The target is a DUF3006 domain-containing protein from Proteocatella.

Target sequence: MIKAVIDRFEGEYAVAEISCSEEIFFIDILNENFESLPCEGDVIAIESVNGALLSCKDGYLTDSAHELLGLLCRPVICVIQLCPEETGKRKERIDALASELFED

Starting minibinder sequence: GLLARIAKNLVELYREEGETGMREFFLLIFRRDPSLALMAADIMRAVLKELRRQFSESRAEKIFKRAVKAFSEAKEKFKKEQQ

Predicted complex (target, then binder):
Amino acid sequence: MIKAVIDRFEGEYAVAEISCSEEIFFIDILNENFESLPCEGDVIAIESVNGALLSCKDGYLTDSAHELLGLLCRPVICVIQLCPEETGKRKERIDALASELFED
Amino acid sequence: GLLARIAKNLVELYREEGETGMREFFLLIFRRDPSLALMAADIMRAVLKELRRQFSESRAEKIFKRAVKAFSEAKEKFKKEQQ
């Protein structure tokens, strides 16, 4: 599976930032591909596209994973899960680093 | 000082949360101290220095461009909140 964060919405698309430790980039996901539309800042897990499982290998995506992620801007069969625990952890991490600057 | 600490925490955050994380970080600090939204040049100078310390020249330059974009977008979002 590949984790991403929902950056914003533009028209029919959610703009998501993919993070596979050594690769960080944006993709467009057609809103209708979600069973339940996420909110900005939500962490999602992209598990499969057209029945093919997605993963990072040694911090990088395979050429096939890049191609499959590129299909998400069109109607496709995919499995995308919302990750509420990871969303919460992300917010806490960002809040902590920002708050640290004002406690000293 | 403060600018160096901002840069250090921003770069630490980027490693795990990317450009989206950097934007949220900037927005949070602008909400706490609005004067920071007016200090782009000083903050970006500190960020570039920290990036060059931790990364190769080409990687530092790539991340720096993302940080500039994140700052600009956070500043625009912050301005809209003030209206």

Every structure and binding outcome here is predicted, and nothing has been measured.

The first variant, p.Arg23Leu/p.Asp33Gly, is built on the starting binder, the initial baseline. Binder Arg23 forms a salt bridge and a backbone hydrogen bond with target Asp7, while loop residue Asp33 rests against target Phe102. Predicted affinity is much lower. Leu23 makes no lasting contact and Gly33 only grazes Phe102. Losing the charge pair is a plausible cause, but the two replacements cannot be separated.

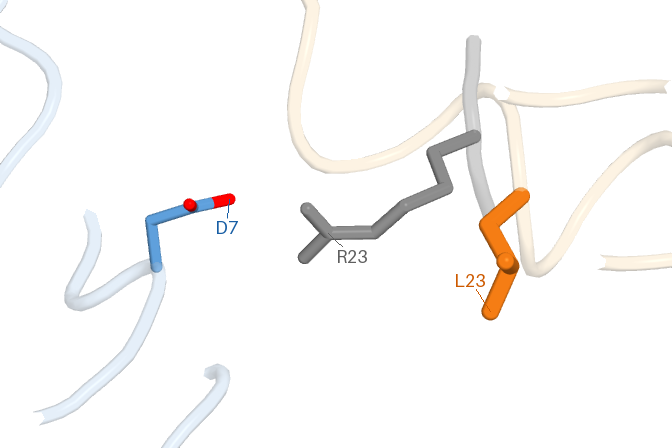
Binder p.Arg23Leu beside target Asp7, with the old side chain gray, the new one orange and the target blue. Each close-up shows one of several predicted models, with close polar atoms joined by dashes; the text counts only contacts that most of the models share.

In p.Arg5Lys/p.Arg23Ile, the Asp7 partner changes along with binder Arg5, which lies against target Leu101 and hydrogen-bonds to the backbone of Glu100 and Leu101. This variant is predicted to bind worse. Lys5 keeps all but the Leu101 hydrogen bond, and Ile23 scarcely reaches Asp7. Lost polar contacts at either site could be responsible.

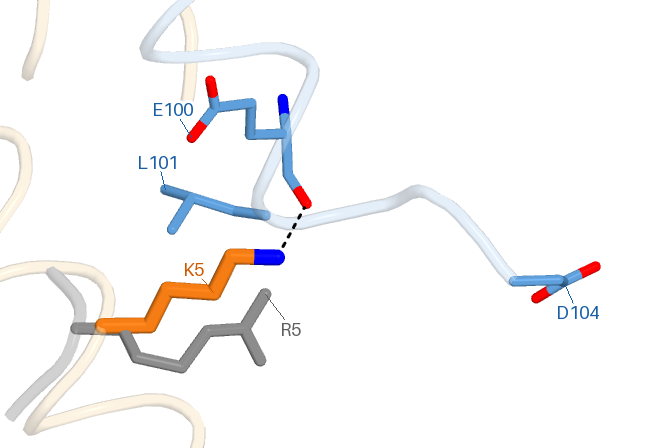
Binder p.Arg5Lys with target Glu100, Leu101 and Asp104.

The replacement p.Arg32Thr alters a helix 2 residue that leans on target Phe102. The result is a predicted loss. Thr32 still meets Phe102, and although binder Arg5 loses some of its hold on target Glu100 and Leu101, the contacts offer no clear explanation.

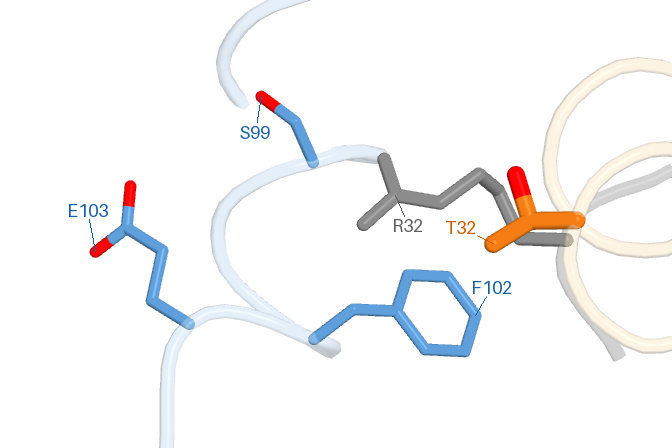
Binder p.Arg32Thr with target Ser99, Phe102 and Glu103.

Variant p.Glu19Gln changes a helix 2 residue that touches target Phe26 and hydrogen-bonds through its backbone to target Glu17, bringing two negative charges close. Predicted affinity is about the same. Gln19 keeps both contacts without the charge, suggesting that the repulsion costs little.

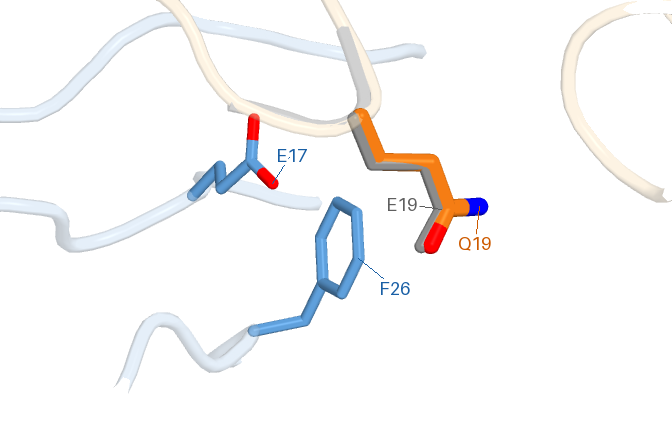
Binder p.Glu19Gln with target Glu17 and Phe26.

The binder's own Glu17, in helix 1, forms salt bridges with target Arg90 and Arg93. With p.Glu17Ser, predicted binding is essentially unchanged. Ser17 only brushes target Glu17 and Arg90, so these bridges appear dispensable, perhaps because water competes well for the charges.

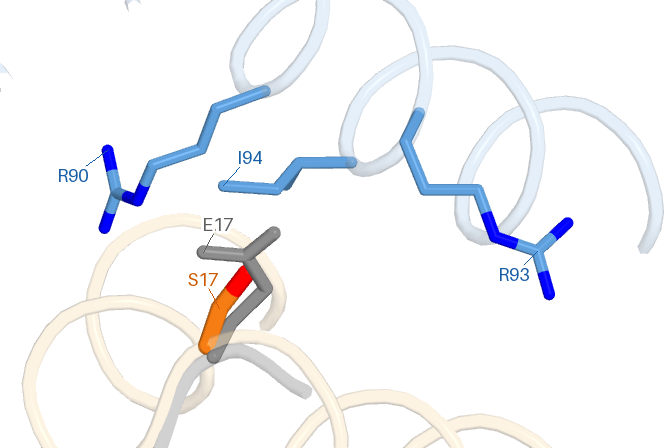
Binder p.Glu17Ser with target Arg90, Arg93 and Ile94.

In p.Asn9Trp, the original helix 1 residue sits against target Leu97 and hydrogen-bonds to its backbone and to target Glu100. The replacement is expected to reduce affinity. Trp9 covers target Leu97 and Leu101 but makes neither bond, and binder Arg5, Thr20 and Arg23 also lose hydrogen bonds. Added nonpolar surface seems a poor substitute for a small, well-placed amide.

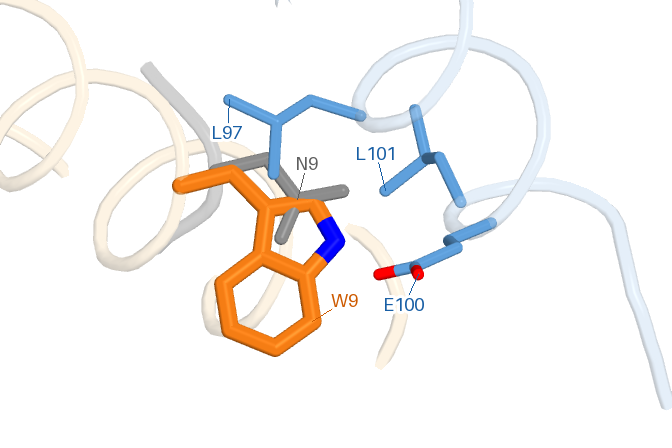
Binder p.Asn9Trp with target Leu97, Glu100 and Leu101.

On helix 5, p.Arg66Asn shortens a side chain that hydrogen-bonds to the backbone of target Ile24. Predicted affinity is lower. Asn66 has no stable partner, and losing touch with this target loop may be the cost. Elsewhere, target Arg8 gains a salt bridge with binder Glu73 but also comes near the positive binder Lys69.

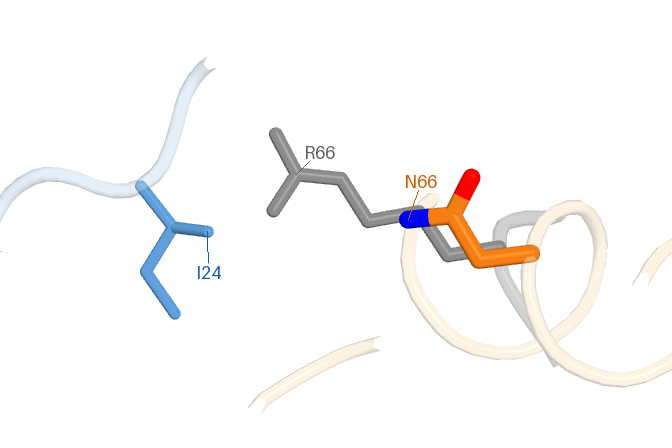
Binder p.Arg66Asn with target Ile24.

Variant p.Ile29Val/p.Leu51Ala trims binder Ile29, which contacts target Ala98 and Phe102, and Leu51, a helix 4 residue with no persistent target contact. There is no appreciable predicted gain or loss. Val29 only skims target Ala98, Leu101 and Phe102, so close packing here may not be essential.

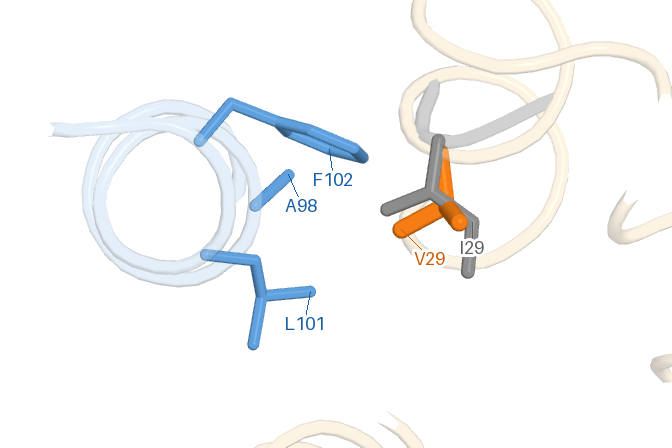
Binder p.Ile29Val with target Ala98, Leu101 and Phe102.

The pair p.Asn9Ile/p.Arg66Val puts branched nonpolar residues where the binder hydrogen-bonds to target Leu97 and Glu100 (from position 9) and Ile24 (from position 66). It is predicted to bind worse. Ile9 lies against target Leu97 and Leu101 without those bonds, Val66 disengages, and binder Thr20 and Arg23 lose hydrogen bonds to target Asp7. Both replacements may contribute, given the earlier single replacements at these sites.

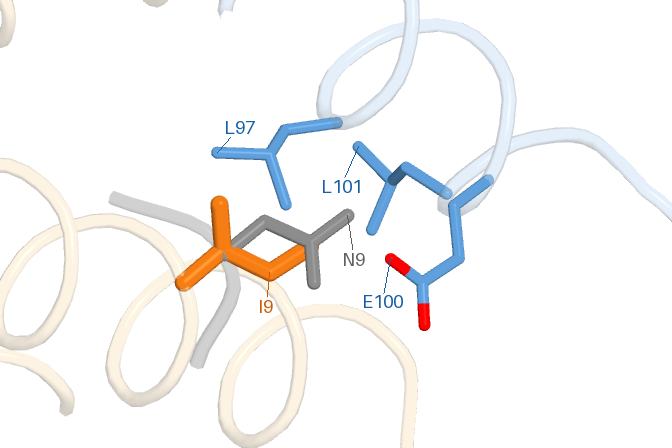
Binder p.Asn9Ile with target Leu97, Glu100 and Leu101.

In p.Asn9Tyr/p.Phe25Val, the same hydrogen-bonding asparagine changes together with binder Phe25, whose ring spans Leu97, Ala98 and Leu101 on the target helix. The predicted loss is large. The binder cannot be placed reliably, so its new contacts are unknown. Removing a polar anchor while shrinking a central hydrophobic residue may leave too little to hold that helix.

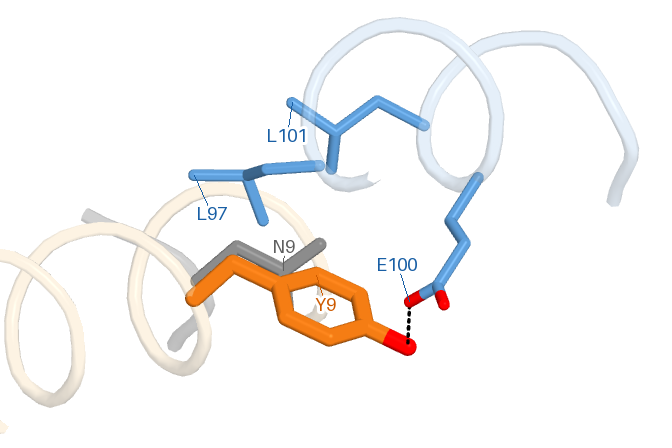
Binder p.Asn9Tyr with target Leu97, Glu100 and Leu101.

Binder Leu13, in helix 1, nestles against target Ile94 and Leu97, and p.Leu13Ile moves its branch point. Predicted affinity stays roughly level, and the starting binder remains the baseline. Ile13 keeps both partners, which suggests that either aliphatic shape suits this patch.

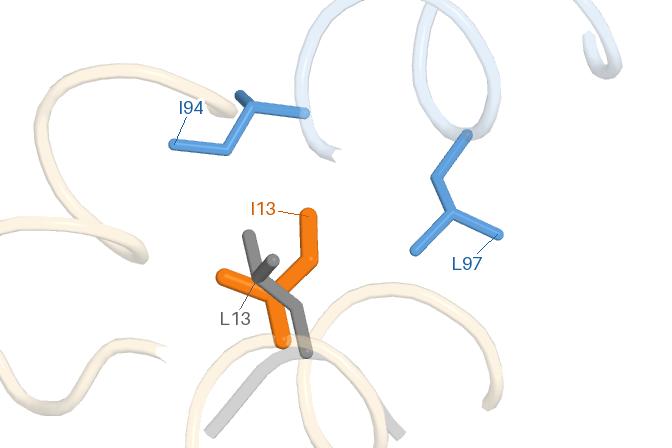
Binder p.Leu13Ile with target Ile94 and Leu97.

Variant p.Glu24Phe replaces a helix 2 residue that forms a salt bridge with target Arg90 and touches Ile94. It is expected to reduce affinity sharply. Phe24 retains Ile94 and reaches target Glu40 and Gly41, but the bridge disappears, and binder Arg5 and Arg66 lose contacts. This site probably needs a carboxylate to balance Arg90, and a bulky ring may also shift the binder.

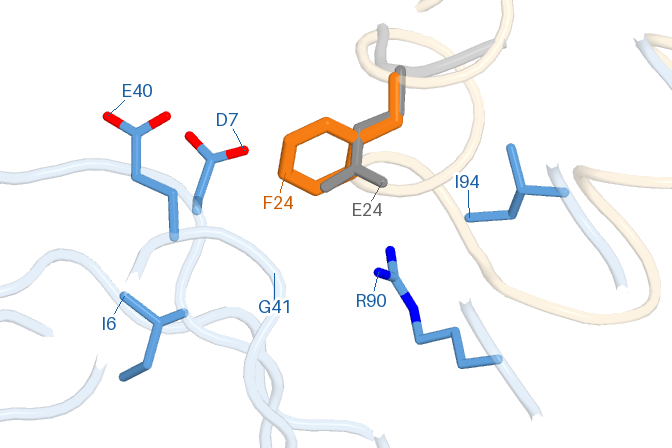
Binder p.Glu24Phe with target Ile6, Asp7, Glu40, Gly41, Arg90 and Ile94.

With p.Thr20Glu/p.Arg32Leu, the changes fall on binder Thr20, which hydrogen-bonds to target Asp7 and Glu17, and Arg32, the neighbor of target Phe102. Predicted affinity is far lower. No trustworthy arrangement of the complex emerges. A carboxylate between two acidic target residues would likely be repelled, though position 32 has already shown sensitivity on its own.

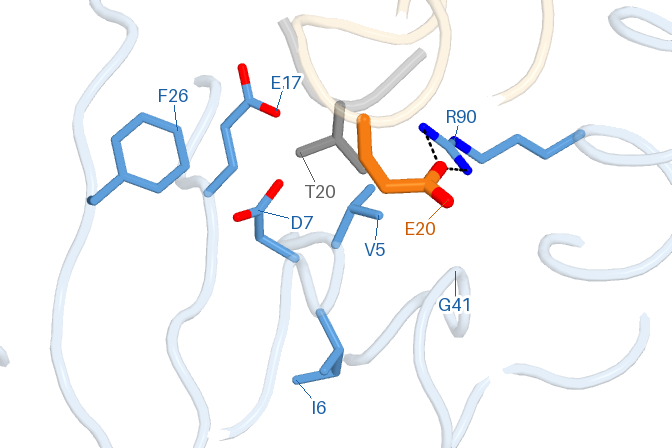
Binder p.Thr20Glu with target residues including Asp7, Glu17, Phe26 and Arg90.

The replacement p.Arg23Lys changes the residue that pairs with the charge of target Asp7 and hydrogen-bonds to its backbone. It is predicted to bind better and becomes the baseline. Lys23 keeps the salt bridge without the backbone bond, while binder Thr20 settles against Asp7 and binder Glu73 brings a like charge nearby. Together with the leucine and isoleucine variants, this suggests that positive charge matters here, with the slimmer lysine perhaps fitting more easily.

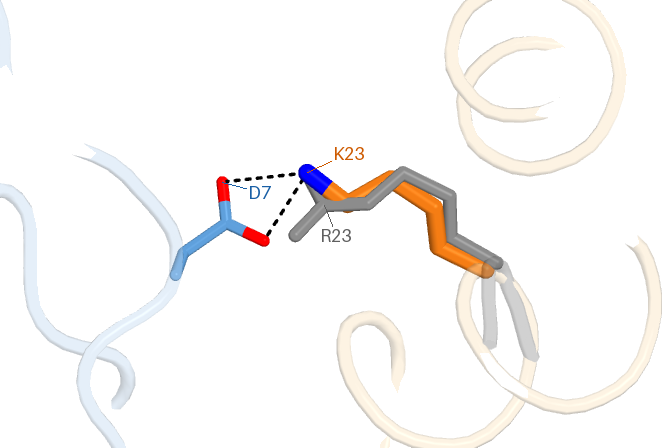
Binder p.Arg23Lys with target Asp7.

On the Lys23 baseline, p.Leu2Met/p.Glu17Leu alters binder Leu2, now only just reaching target Leu101, and binder Glu17, salt-bridged to target Arg90 and Arg93. The outcome is a predicted loss. Met2 contacts target Leu101 and Phe102, Leu17 lies along Arg90, Arg93 and Ile94, and binder Glu12 and Glu16 now pair with Arg93. Since serine is tolerated at position 17, the missing bridges alone are an unlikely cause, and the contacts leave the result unexplained.

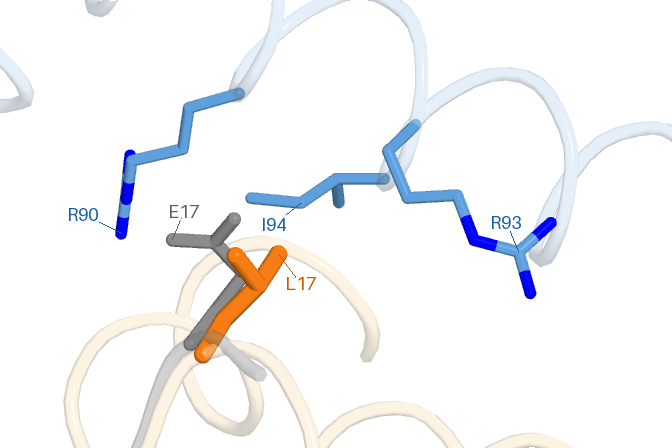
Binder p.Glu17Leu with target Arg90, Arg93 and Ile94.

Variant p.Leu28Ile/p.Arg66Ser also starts from the Lys23 baseline, where binder Leu28 contacts target Ile94, Asp95 and Ala98, and Arg66 makes only glancing contact with target Ile24. Predicted affinity is higher, and both replacements are kept. Ile28 holds Ile94 and Ala98 but leaves Asp95, Ser66 fits against Ile24, and binder Glu19 no longer has its charge near target Glu17. Withdrawing a nonpolar group from an acid may help, as may a small residue that lets the target loop approach, but neither replacement is tested alone.

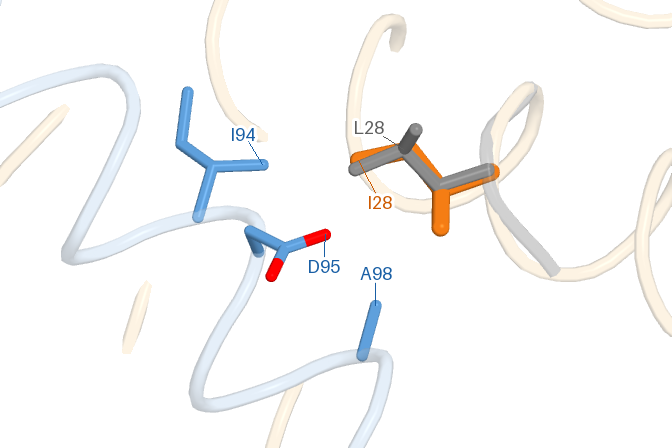
Binder p.Leu28Ile with target Ile94, Asp95 and Ala98.

The best design overall is p.Arg23Lys/p.Leu28Ile/p.Arg66Ser. It is predicted to bind far better than the starting binder, and its interface is modelled with confidence.

Final sequence: GLLARIAKNLVELYREEGETGMKEFFLIIFRRDPSLALMAADIMRAVLKELRRQFSESRAEKIFKSAVKAFSEAKEKFKKEQQ

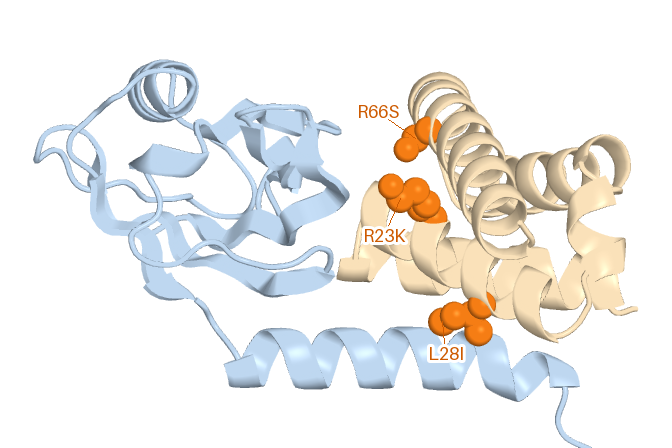
The final complex, with the target pale blue, the binder pale orange and the side chains that differ from the start as orange spheres.

The predictions favor a binder that covers the nonpolar face of the target helix, formed by Ile94, Leu97, Ala98, Leu101 and Phe102. Binder Phe25 and aliphatic residues at positions 6, 13, 28 and 29 provide that cover, with some latitude at 13 and 29. Beside them, the favored binder residues are polar: Asn9 for its hydrogen bonds, Glu24 opposite target Arg90, and the long Arg32 against Phe102.

At the target's acidic strand residues Asp7 and Glu17, the predictions favor a small hydrogen-bonding threonine at binder position 20 and a positive residue at 23, preferably lysine. At position 66 they favor staying in contact with target Ile24, as serine does in the Ile28 design. Binder positions 17 and 19 can each give up their charge for a neutral polar residue. The main thing to avoid is trading the polar contacts at 9, 23 or 24 for hydrophobic side chains, since every variant that does so has lower predicted affinity. An acid at position 20 is probably best avoided too.